Side-chain swaps in a nanobody against acylphosphatase

The target is acylphosphatase from Bacillales.

Target sequence: MNKRAHIKMHGDVDGVGFRFLVKQKAQSLGLKGYCKKKENKHIVIDIEGALNDLEELVEYIQKGVSPLSATNAFEIEFFDDLKGYTSMQSDIV

Starting nanobody, numbered sequentially along the chain: QLQLVESGGGLVQAGGSMRLSCAASRNILHIQVGWHRQAPGKQRELVAKVFREATDYADSVKGRFTISRDNTKNTVYLQMNSLKVEDTAVYYCAALDFEENRTYWGQGTQVTVSS

In silico complex, binder last:
């Protein structure tokens, strides 16, 4: 059962290391999508694959990423509509 | 469908401790459970959340509150220590079901911290 997860992270958790680790973990799980930094120092992850693999990625991020600050520091939403990503991309140069 | 029932609220003196429970009507394996609170005249805010072994906390409660879960009872707990008057609020349990793409809310339990 394939789903799509959309994850928003706020705060200064952004480093080249974080997006690289998320990309690596997602690739190892066979997930496809993107992880990129947005304006105002938050990170957006849009990623699709099997529900259990998505859940493993969510747990990985939540264990290893910065704590909740104010409301909405780590938001996740799941969708049944897939975008058809063919690779796992990141905006790391 | 998922039903959530909060319990454990009440009156406590500042510096004291209290434990809230959120019982789910079915297993919570694919569910992220969180505690939110709303003080009078304020917006509802996230306090803590747990999914599998991963936990996260609002800065205002770190080191004082602990979220945990018991999968055999389908129950999530919020242990609140070193309580302050500003922790006074209605506490709500919320569950995000990843399989259904749906959020469920409990009816809330009042926590009142007196000085």
């Amino acid at each position: 059962m394939n789903k799509r997860a959309h994850i928003k992270m706020h705060g200064d958790v952004d480093g080249v290391g974080f997006r690289f680790l998320v990309k690596q973990k997602a690739q190892s799980l066979g997930l496809k999508g993107y992880c990129k930094k947005k304006e105002n120092k938050h990170i957006v992850i849009d990623i699709e694959g099997a529900l259990n693999d998505l859940e493993e990625l969510v747990e990985y991020i939540q264990k290893g990423v910065s704590p909740l600050s104010a409301t909405n520091a780590f938001e996740i939403e799941f969708f049944d509509d897939l975008k058809g990503y063919t690779s796992m991309q990141s905006d790391i140069v | 469908q998922l039903q959530l029932v909060e319990s454990g609220g009440g009156l406590v003196q500042a510096g004291g401790s209290m434990r809230l429970s959120c019982a789910a009507s079915r297993n919570i394996l694919h569910i992220q459970v969180g505690w939110h609170r709303q003080a009078p005249g304020k917006q509802r805010e996230l306090v803590a959340k747990v999914f599998r072994e991963a936990t996260d906390y609002a800065d205002s409660v770190k080191g004082r509150f602990t979220i945990s879960r018991d999968n055999t009872k389908n129950t999530v707990y919020l242990q609140m220590n070193s309580l302050k008057v500003e922790d006074t609020a209605v506490y709500y349990c919320a569950a995000l079901d990843f399989e259904e793409n749906r959020t469920y809310w409990g009816q809330g339990t009042q926590v009142t911290v007196s000085s």

All structures and binding effects here are computed predictions, so experiments might show something different.

1. Problem: F98W enlarges a binder CDR3 residue that rests against the target's E55, V58, I76 and F78. True or false: this mutant is predicted to bind less tightly than the starting design. Solution: True, and the start remains the running best. The mutant cannot be placed reliably on the target, so its contacts are unknown. Tryptophan may be too large for this spot between helix and strand.

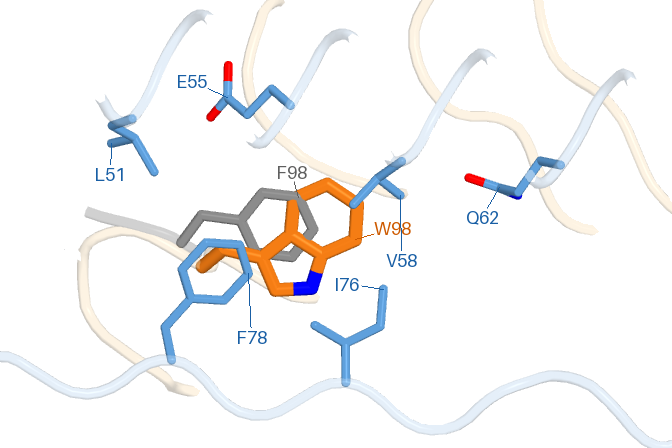
F98W near target L51, E55, V58, I76 and F78, with the old side chain gray, the new one orange and target residues blue. Dashes in these pictures mark polar contacts in a single prediction; the description keeps to bonds found in a majority of the models.

2. Problem: In the binder's CDR2, F51 lies against target E55, V58 and E59, and T55 grazes target Q62. In CDR3, N101 hydrogen-bonds to target K3 and contacts F78. Is F51Y/T55S/N101L expected to bind less well than the running best? Solution: Yes, less well, and the swaps are dropped. No dependable bound structure emerges. Leucine's side chain cannot hydrogen-bond to K3, which may matter, but no single swap can be blamed.

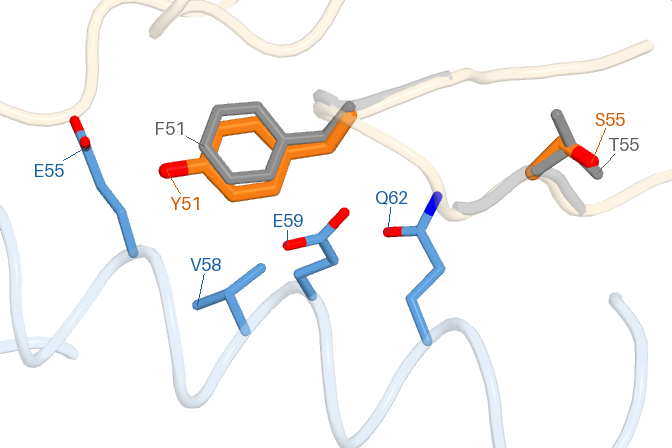
F51Y and T55S laid onto the earlier design's pose, with target E55, V58, E59 and Q62.

3. Problem: V50A trims a binder CDR2 residue that only brushes target Q62. Classify predicted binding as increased, decreased or unchanged. Solution: Decreased, so valine stays. The mutant's placement is uncertain, and so faint an original contact does not explain the loss. Valine may help support the shape of CDR2.

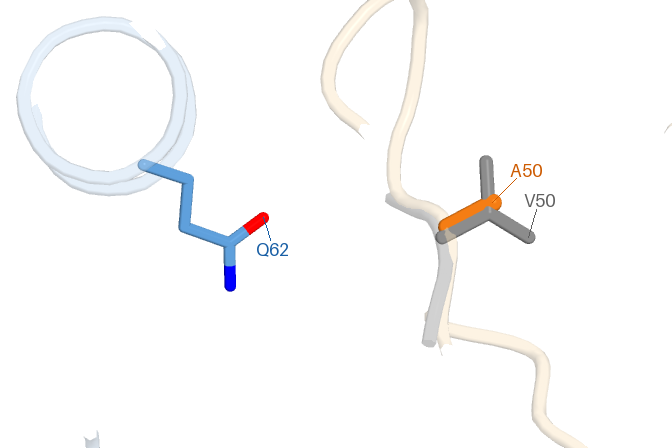
V50A beside target Q62.

4. Problem: F98Y/E99F/N101S alters the binder's CDR3. F98 contacts target E55, V58, I76 and F78; E99 touches target L51 and hydrogen-bonds to K3 through its backbone; N101 meets target K3 and F78. How does modelled recognition of the target change? Solution: It worsens, and the mutant is set aside without a trustworthy picture of its contacts. Added aromatic bulk could crowd the loop, though this mutant cannot separate the swaps' effects.

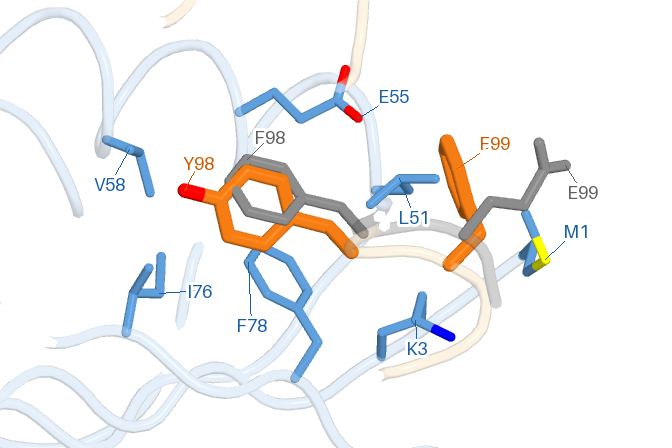
F98Y and E99F laid onto the earlier design's pose, with target K3, L51, E55, V58, I76 and F78.

5. Problem: In the binder's CDR2, K49 lies against target F74 and hydrogen-bonds to its backbone, F51 contacts target E55, V58 and E59, and D56 touches target P67. Could you assess whether K49R/F51I/D56L makes a better or a worse predicted binder? Solution: A worse one, so the start stands. Its bound arrangement is unresolved. Arginine keeps the charge but changes its shape, isoleucine removes a ring, and leucine removes a polar group; any of these could contribute.

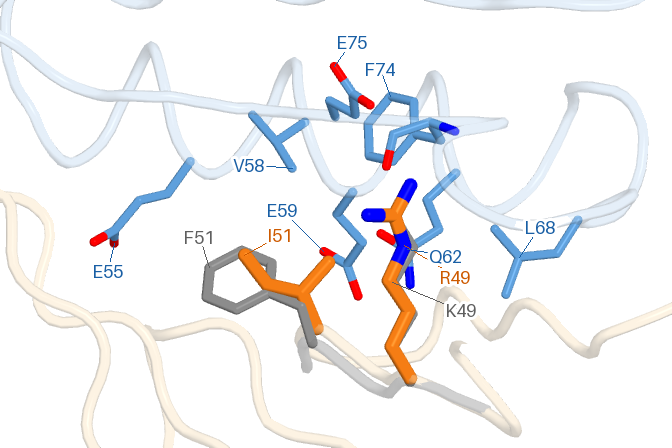
F51I and K49R laid onto the earlier design's pose, with target E55, V58, E59, Q62 and F74.

6. Problem: F51W changes only the binder ring that sits on the target helix at E55, V58 and E59. True or false: the mutant is computed to bind less tightly than the running best. Solution: True, and F51 is kept. No new contacts can be assigned with confidence. Since both residues are aromatic, the likely issue is size or shape, with phenylalanine fitting the helix better.

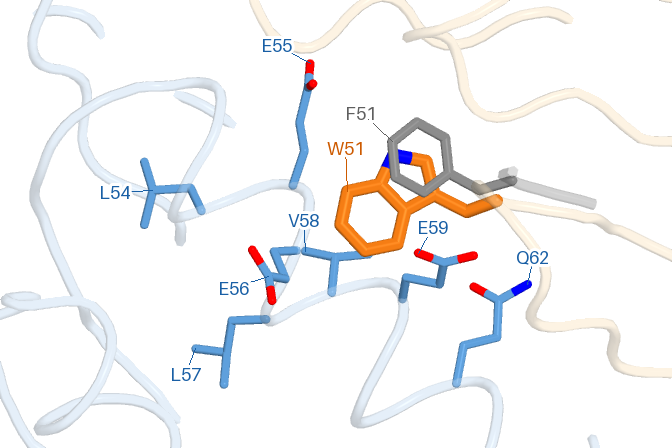
F51W laid onto the earlier design's pose, with target E55, V58, E59 and Q62.

7. Problem: Binder A54, in CDR2, nestles against target E59, Q62 and K63, with a backbone hydrogen bond to Q62. Binder T55 grazes Q62 too, and L96 in CDR3 skims target I76. Is A54G/T55I/L96K predicted to bind less well than the running best? Solution: Yes, and the swaps are discarded. The complex is too uncertain to read. Glycine may loosen the loop, or lysine may bring charge too near a nonpolar patch, but neither is tested alone.

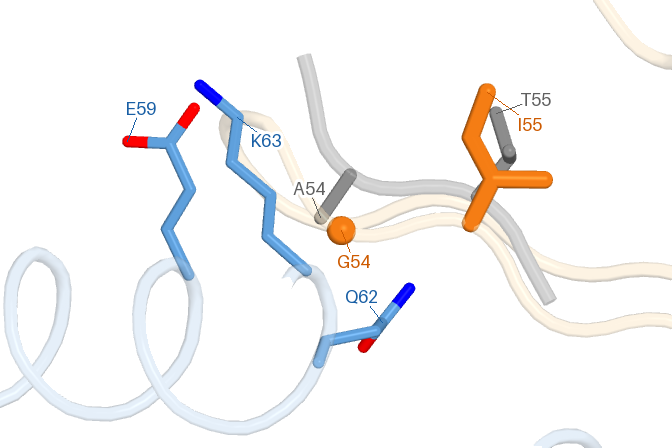
A54G and T55I laid onto the earlier design's pose, with target E59, Q62 and K63.

8. Problem: N101D puts a negative charge on the binder residue that hydrogen-bonds to target K3 and touches F78. Classify expected binding as increased, decreased or unchanged. Solution: Decreased, leaving the running best as it is. A salt bridge to K3 might seem plausible, but there is no reliable structure to support one. Target D80 is also nearby and may repel the aspartate.

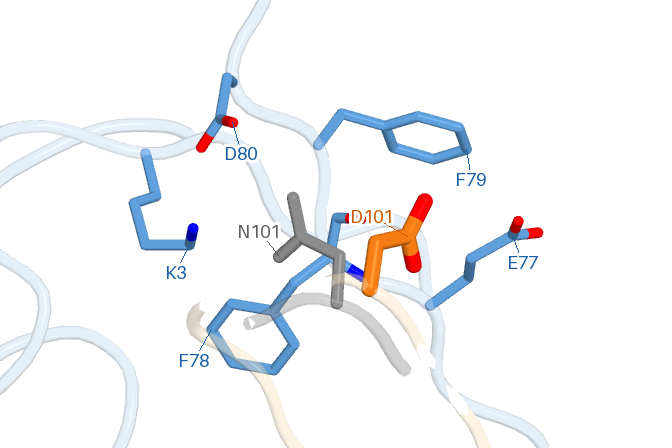
N101D laid onto the earlier design's pose, with target K3, E77, F78, F79 and D80.

9. Problem: Binder Q32, in CDR1, makes only glancing contact with target Q62, F74 and I76. How does Q32Y alter predicted recognition? Solution: Recognition worsens, and the swap is not kept. Where the mutant would sit is unclear. A rigid, bulky ring may be hard to accommodate here, even beside nonpolar target residues.

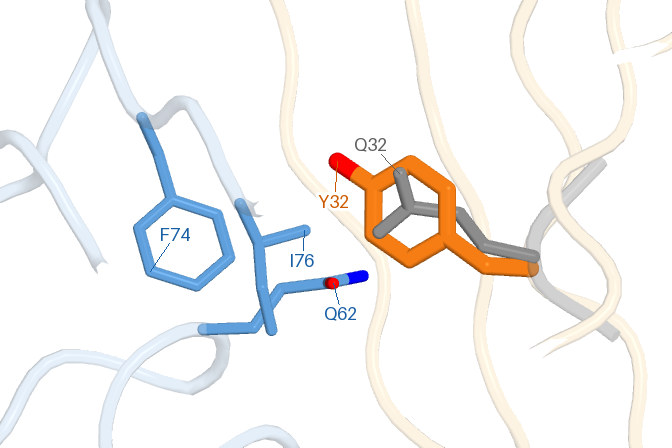
Q32Y with target Q62, F74 and I76.

10. Problem: N101S, now on its own, shortens the binder side chain that meets target K3 and F78. Would you expect a better or a worse binder? Solution: A better one in the prediction, and it becomes the running best. Serine keeps the hydrogen bond to K3, adds one to the backbone of target F78, and lies against F78 and F79, although binder F98 loses touch with target I76. A small, neutral hydroxyl probably lets the loop approach this strand more closely. The loss in mutant 4 thus points to F98Y, E99F or their combination.

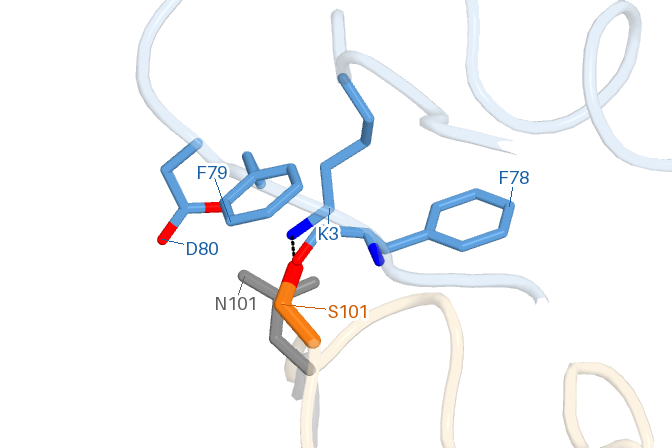
N101S with target K3, F78, F79 and D80.

11. Problem: With N101S in place, Q32M replaces a binder glutamine that scarcely reaches target Q62 and I76. True or false: this mutant is predicted to bind less tightly than the running best. Solution: False; it is predicted to bind more tightly and is carried forward. Methionine settles against target F74. A flexible, nonpolar chain probably suits this patch better than either a polar amide or the stiff tyrosine ring.

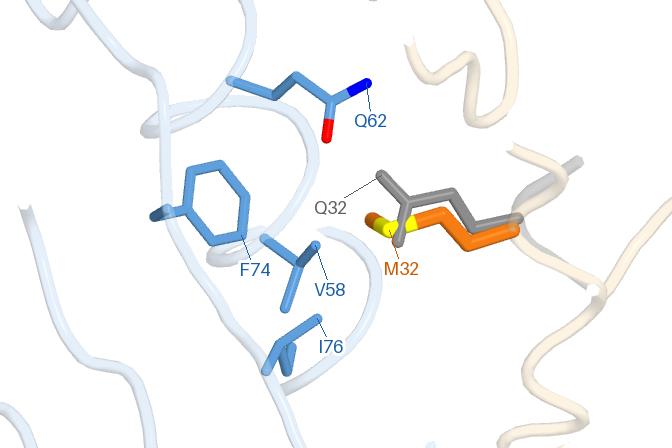
Q32M with target V58, Q62, F74 and I76.

12. Problem: F98W is now made in the Q32M/N101S binder, where F98 contacts target E55, V58 and F78. Is it modelled to bind less well than the running best? Solution: Yes, far less well, so F98 remains. Again no credible bound position is found. The same swap losing in both backgrounds strengthens the inference that this site has little spare room.

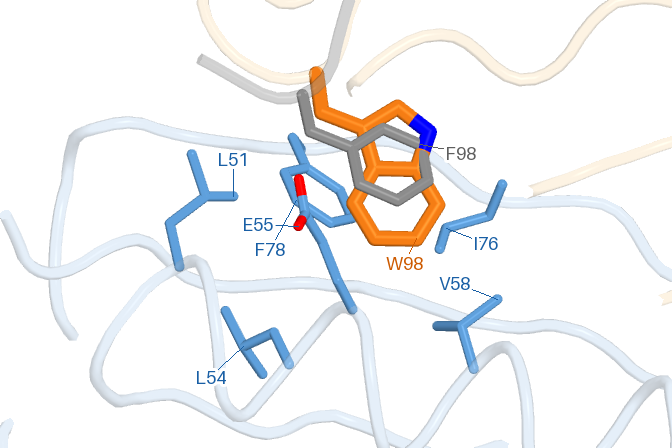
F98W with target L51, L54, E55, V58, I76 and F78.

13. Problem: Binder F51 now rests on target E55 and E59. In CDR3, E100 brushes target K3, while S101 hydrogen-bonds to K3 and contacts target F78. Classify computed binding after F51T/E100D/S101I as increased, decreased or unchanged. Solution: Greatly decreased, and the swaps are dropped. The new contacts cannot be established. Losing the ring at 51 or the hydroxyl at 101 could be costly, but their shares are unknown.

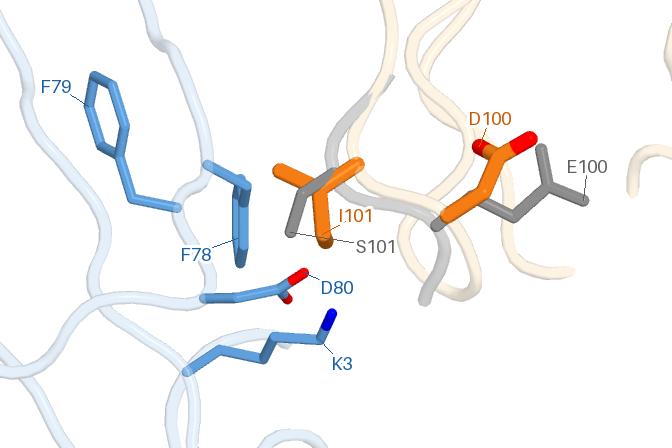
S101I and E100D laid onto the earlier design's pose, with target K3, F78, F79 and D80.

14. Problem: D56N neutralises a binder CDR2 residue that, in the running best, lies against target Q62 and N72. How does it alter predicted recognition? Solution: Recognition improves, and D56N joins Q32M/N101S. Asparagine contacts target Q62 and F74 and hydrogen-bonds to the backbones of N72 and F74, while binder E53 loses its backbone hydrogen bond to target E59. Unlike aspartate, an amide can donate as well as accept hydrogen bonds, which probably suits this exposed stretch of backbone.

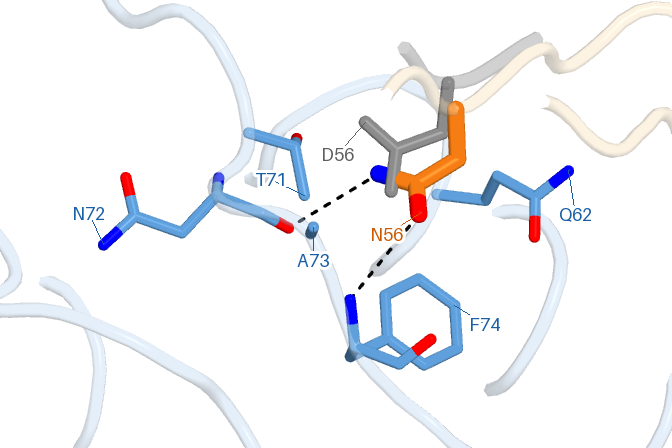
D56N with target Q62, T71, N72, A73 and F74.

15. Problem: In the binder's CDR1, H30 now only skims target E55, and M32 leans on target I76. Binder E99 touches target L51 and hydrogen-bonds to K3 through its backbone. Could you judge whether H30R/M32L/E99A makes a better or a worse predicted binder? Solution: A better one, and all three swaps enter the running best. R30 forms a salt bridge with target E55 and a hydrogen bond to N52. L32 lightly touches target V58, Q62 and I76, and A99 keeps the backbone bond to K3. Binder R52 no longer presses against E55. Adding a positive charge and removing a negative one plausibly suits the acidic helix, but no swap can be credited alone.

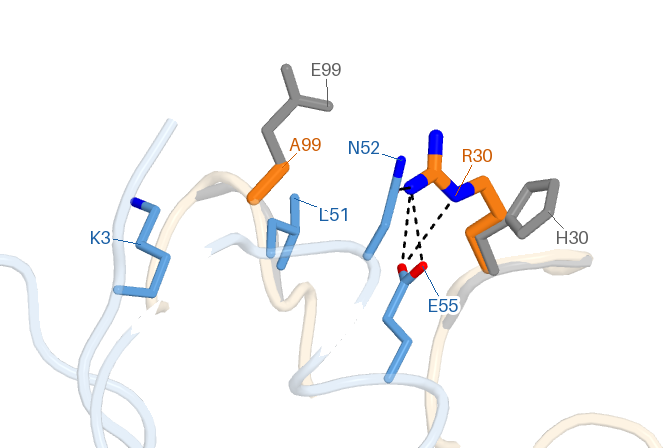
E99A and H30R with target K3, L51, N52 and E55.

16. Problem: N56Y replaces the binder amide that contacts target Q62 and F74 and hydrogen-bonds to the backbones of N72 and F74. True or false: the mutant is expected to bind less tightly than the running best. Solution: True, so N56 stays. Tyrosine lies against target N72 and A73 without those hydrogen bonds. Elsewhere, binder R30 gains contact with target L51, binder F51 with target V58, and binder E53 regains its backbone bond to target E59. These gains apparently do not make up for the lost amide.

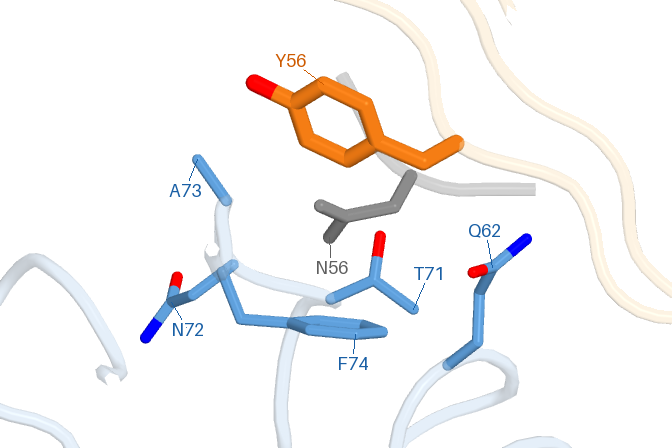
N56Y with target Q62, T71, N72, A73 and F74.

The best design of the series carries H30R/Q32L/D56N/E99A/N101S. Its predicted binding ranks far above that of the start, and its interface is modelled with confidence.

Final sequence: QLQLVESGGGLVQAGGSMRLSCAASRNILRILVGWHRQAPGKQRELVAKVFREATNYADSVKGRFTISRDNTKNTVYLQMNSLKVEDTAVYYCAALDFAESRTYWGQGTQVTVSS

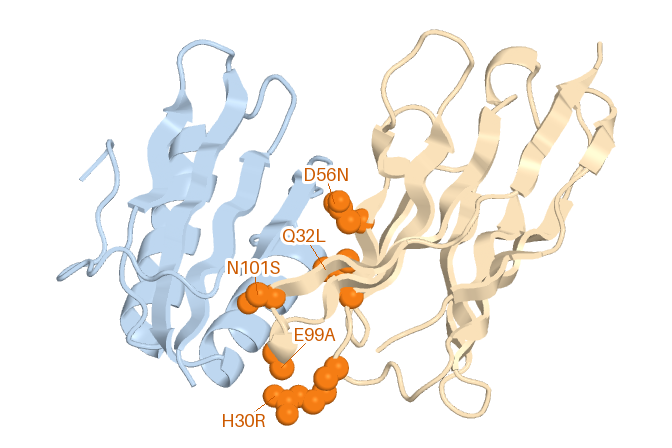
The whole final complex, with the target pale blue, the binder pale orange and the side chains that differ from the start as orange spheres.

What does this target want from a binder? Along its acidic helix, the predictions favor positive charge: binder R30 pairs with target E55, and binder R52 with target E55, E56 and E59, though neither arginine is tested alone. They favor phenylalanine at binder 51, on that helix, and at 98, spanning the helix and target F78. Binder A54 sits close against the helix and hydrogen-bonds to target Q62 through its backbone.

Along the target's strands and adjoining loops, the predictions favor compact, neutral hydrogen-bonding groups: asparagine at binder 56 for the backbone of target N72 and F74, and serine at binder 101, which in the final design bonds to target K3 and D80. Binder K49 also holds the F74 backbone, and binder L96 covers target I76 and F78. Binder position 32 does well with a nonpolar, non-aromatic chain, while alanine appears sufficient at 99, where the backbone makes the bond.

The clearest things to avoid, judging by single swaps in the predictions, are tryptophan at binder 51 or 98, tyrosine at 32 or 56, aspartate at 56 or 101, and trimming V50 to alanine.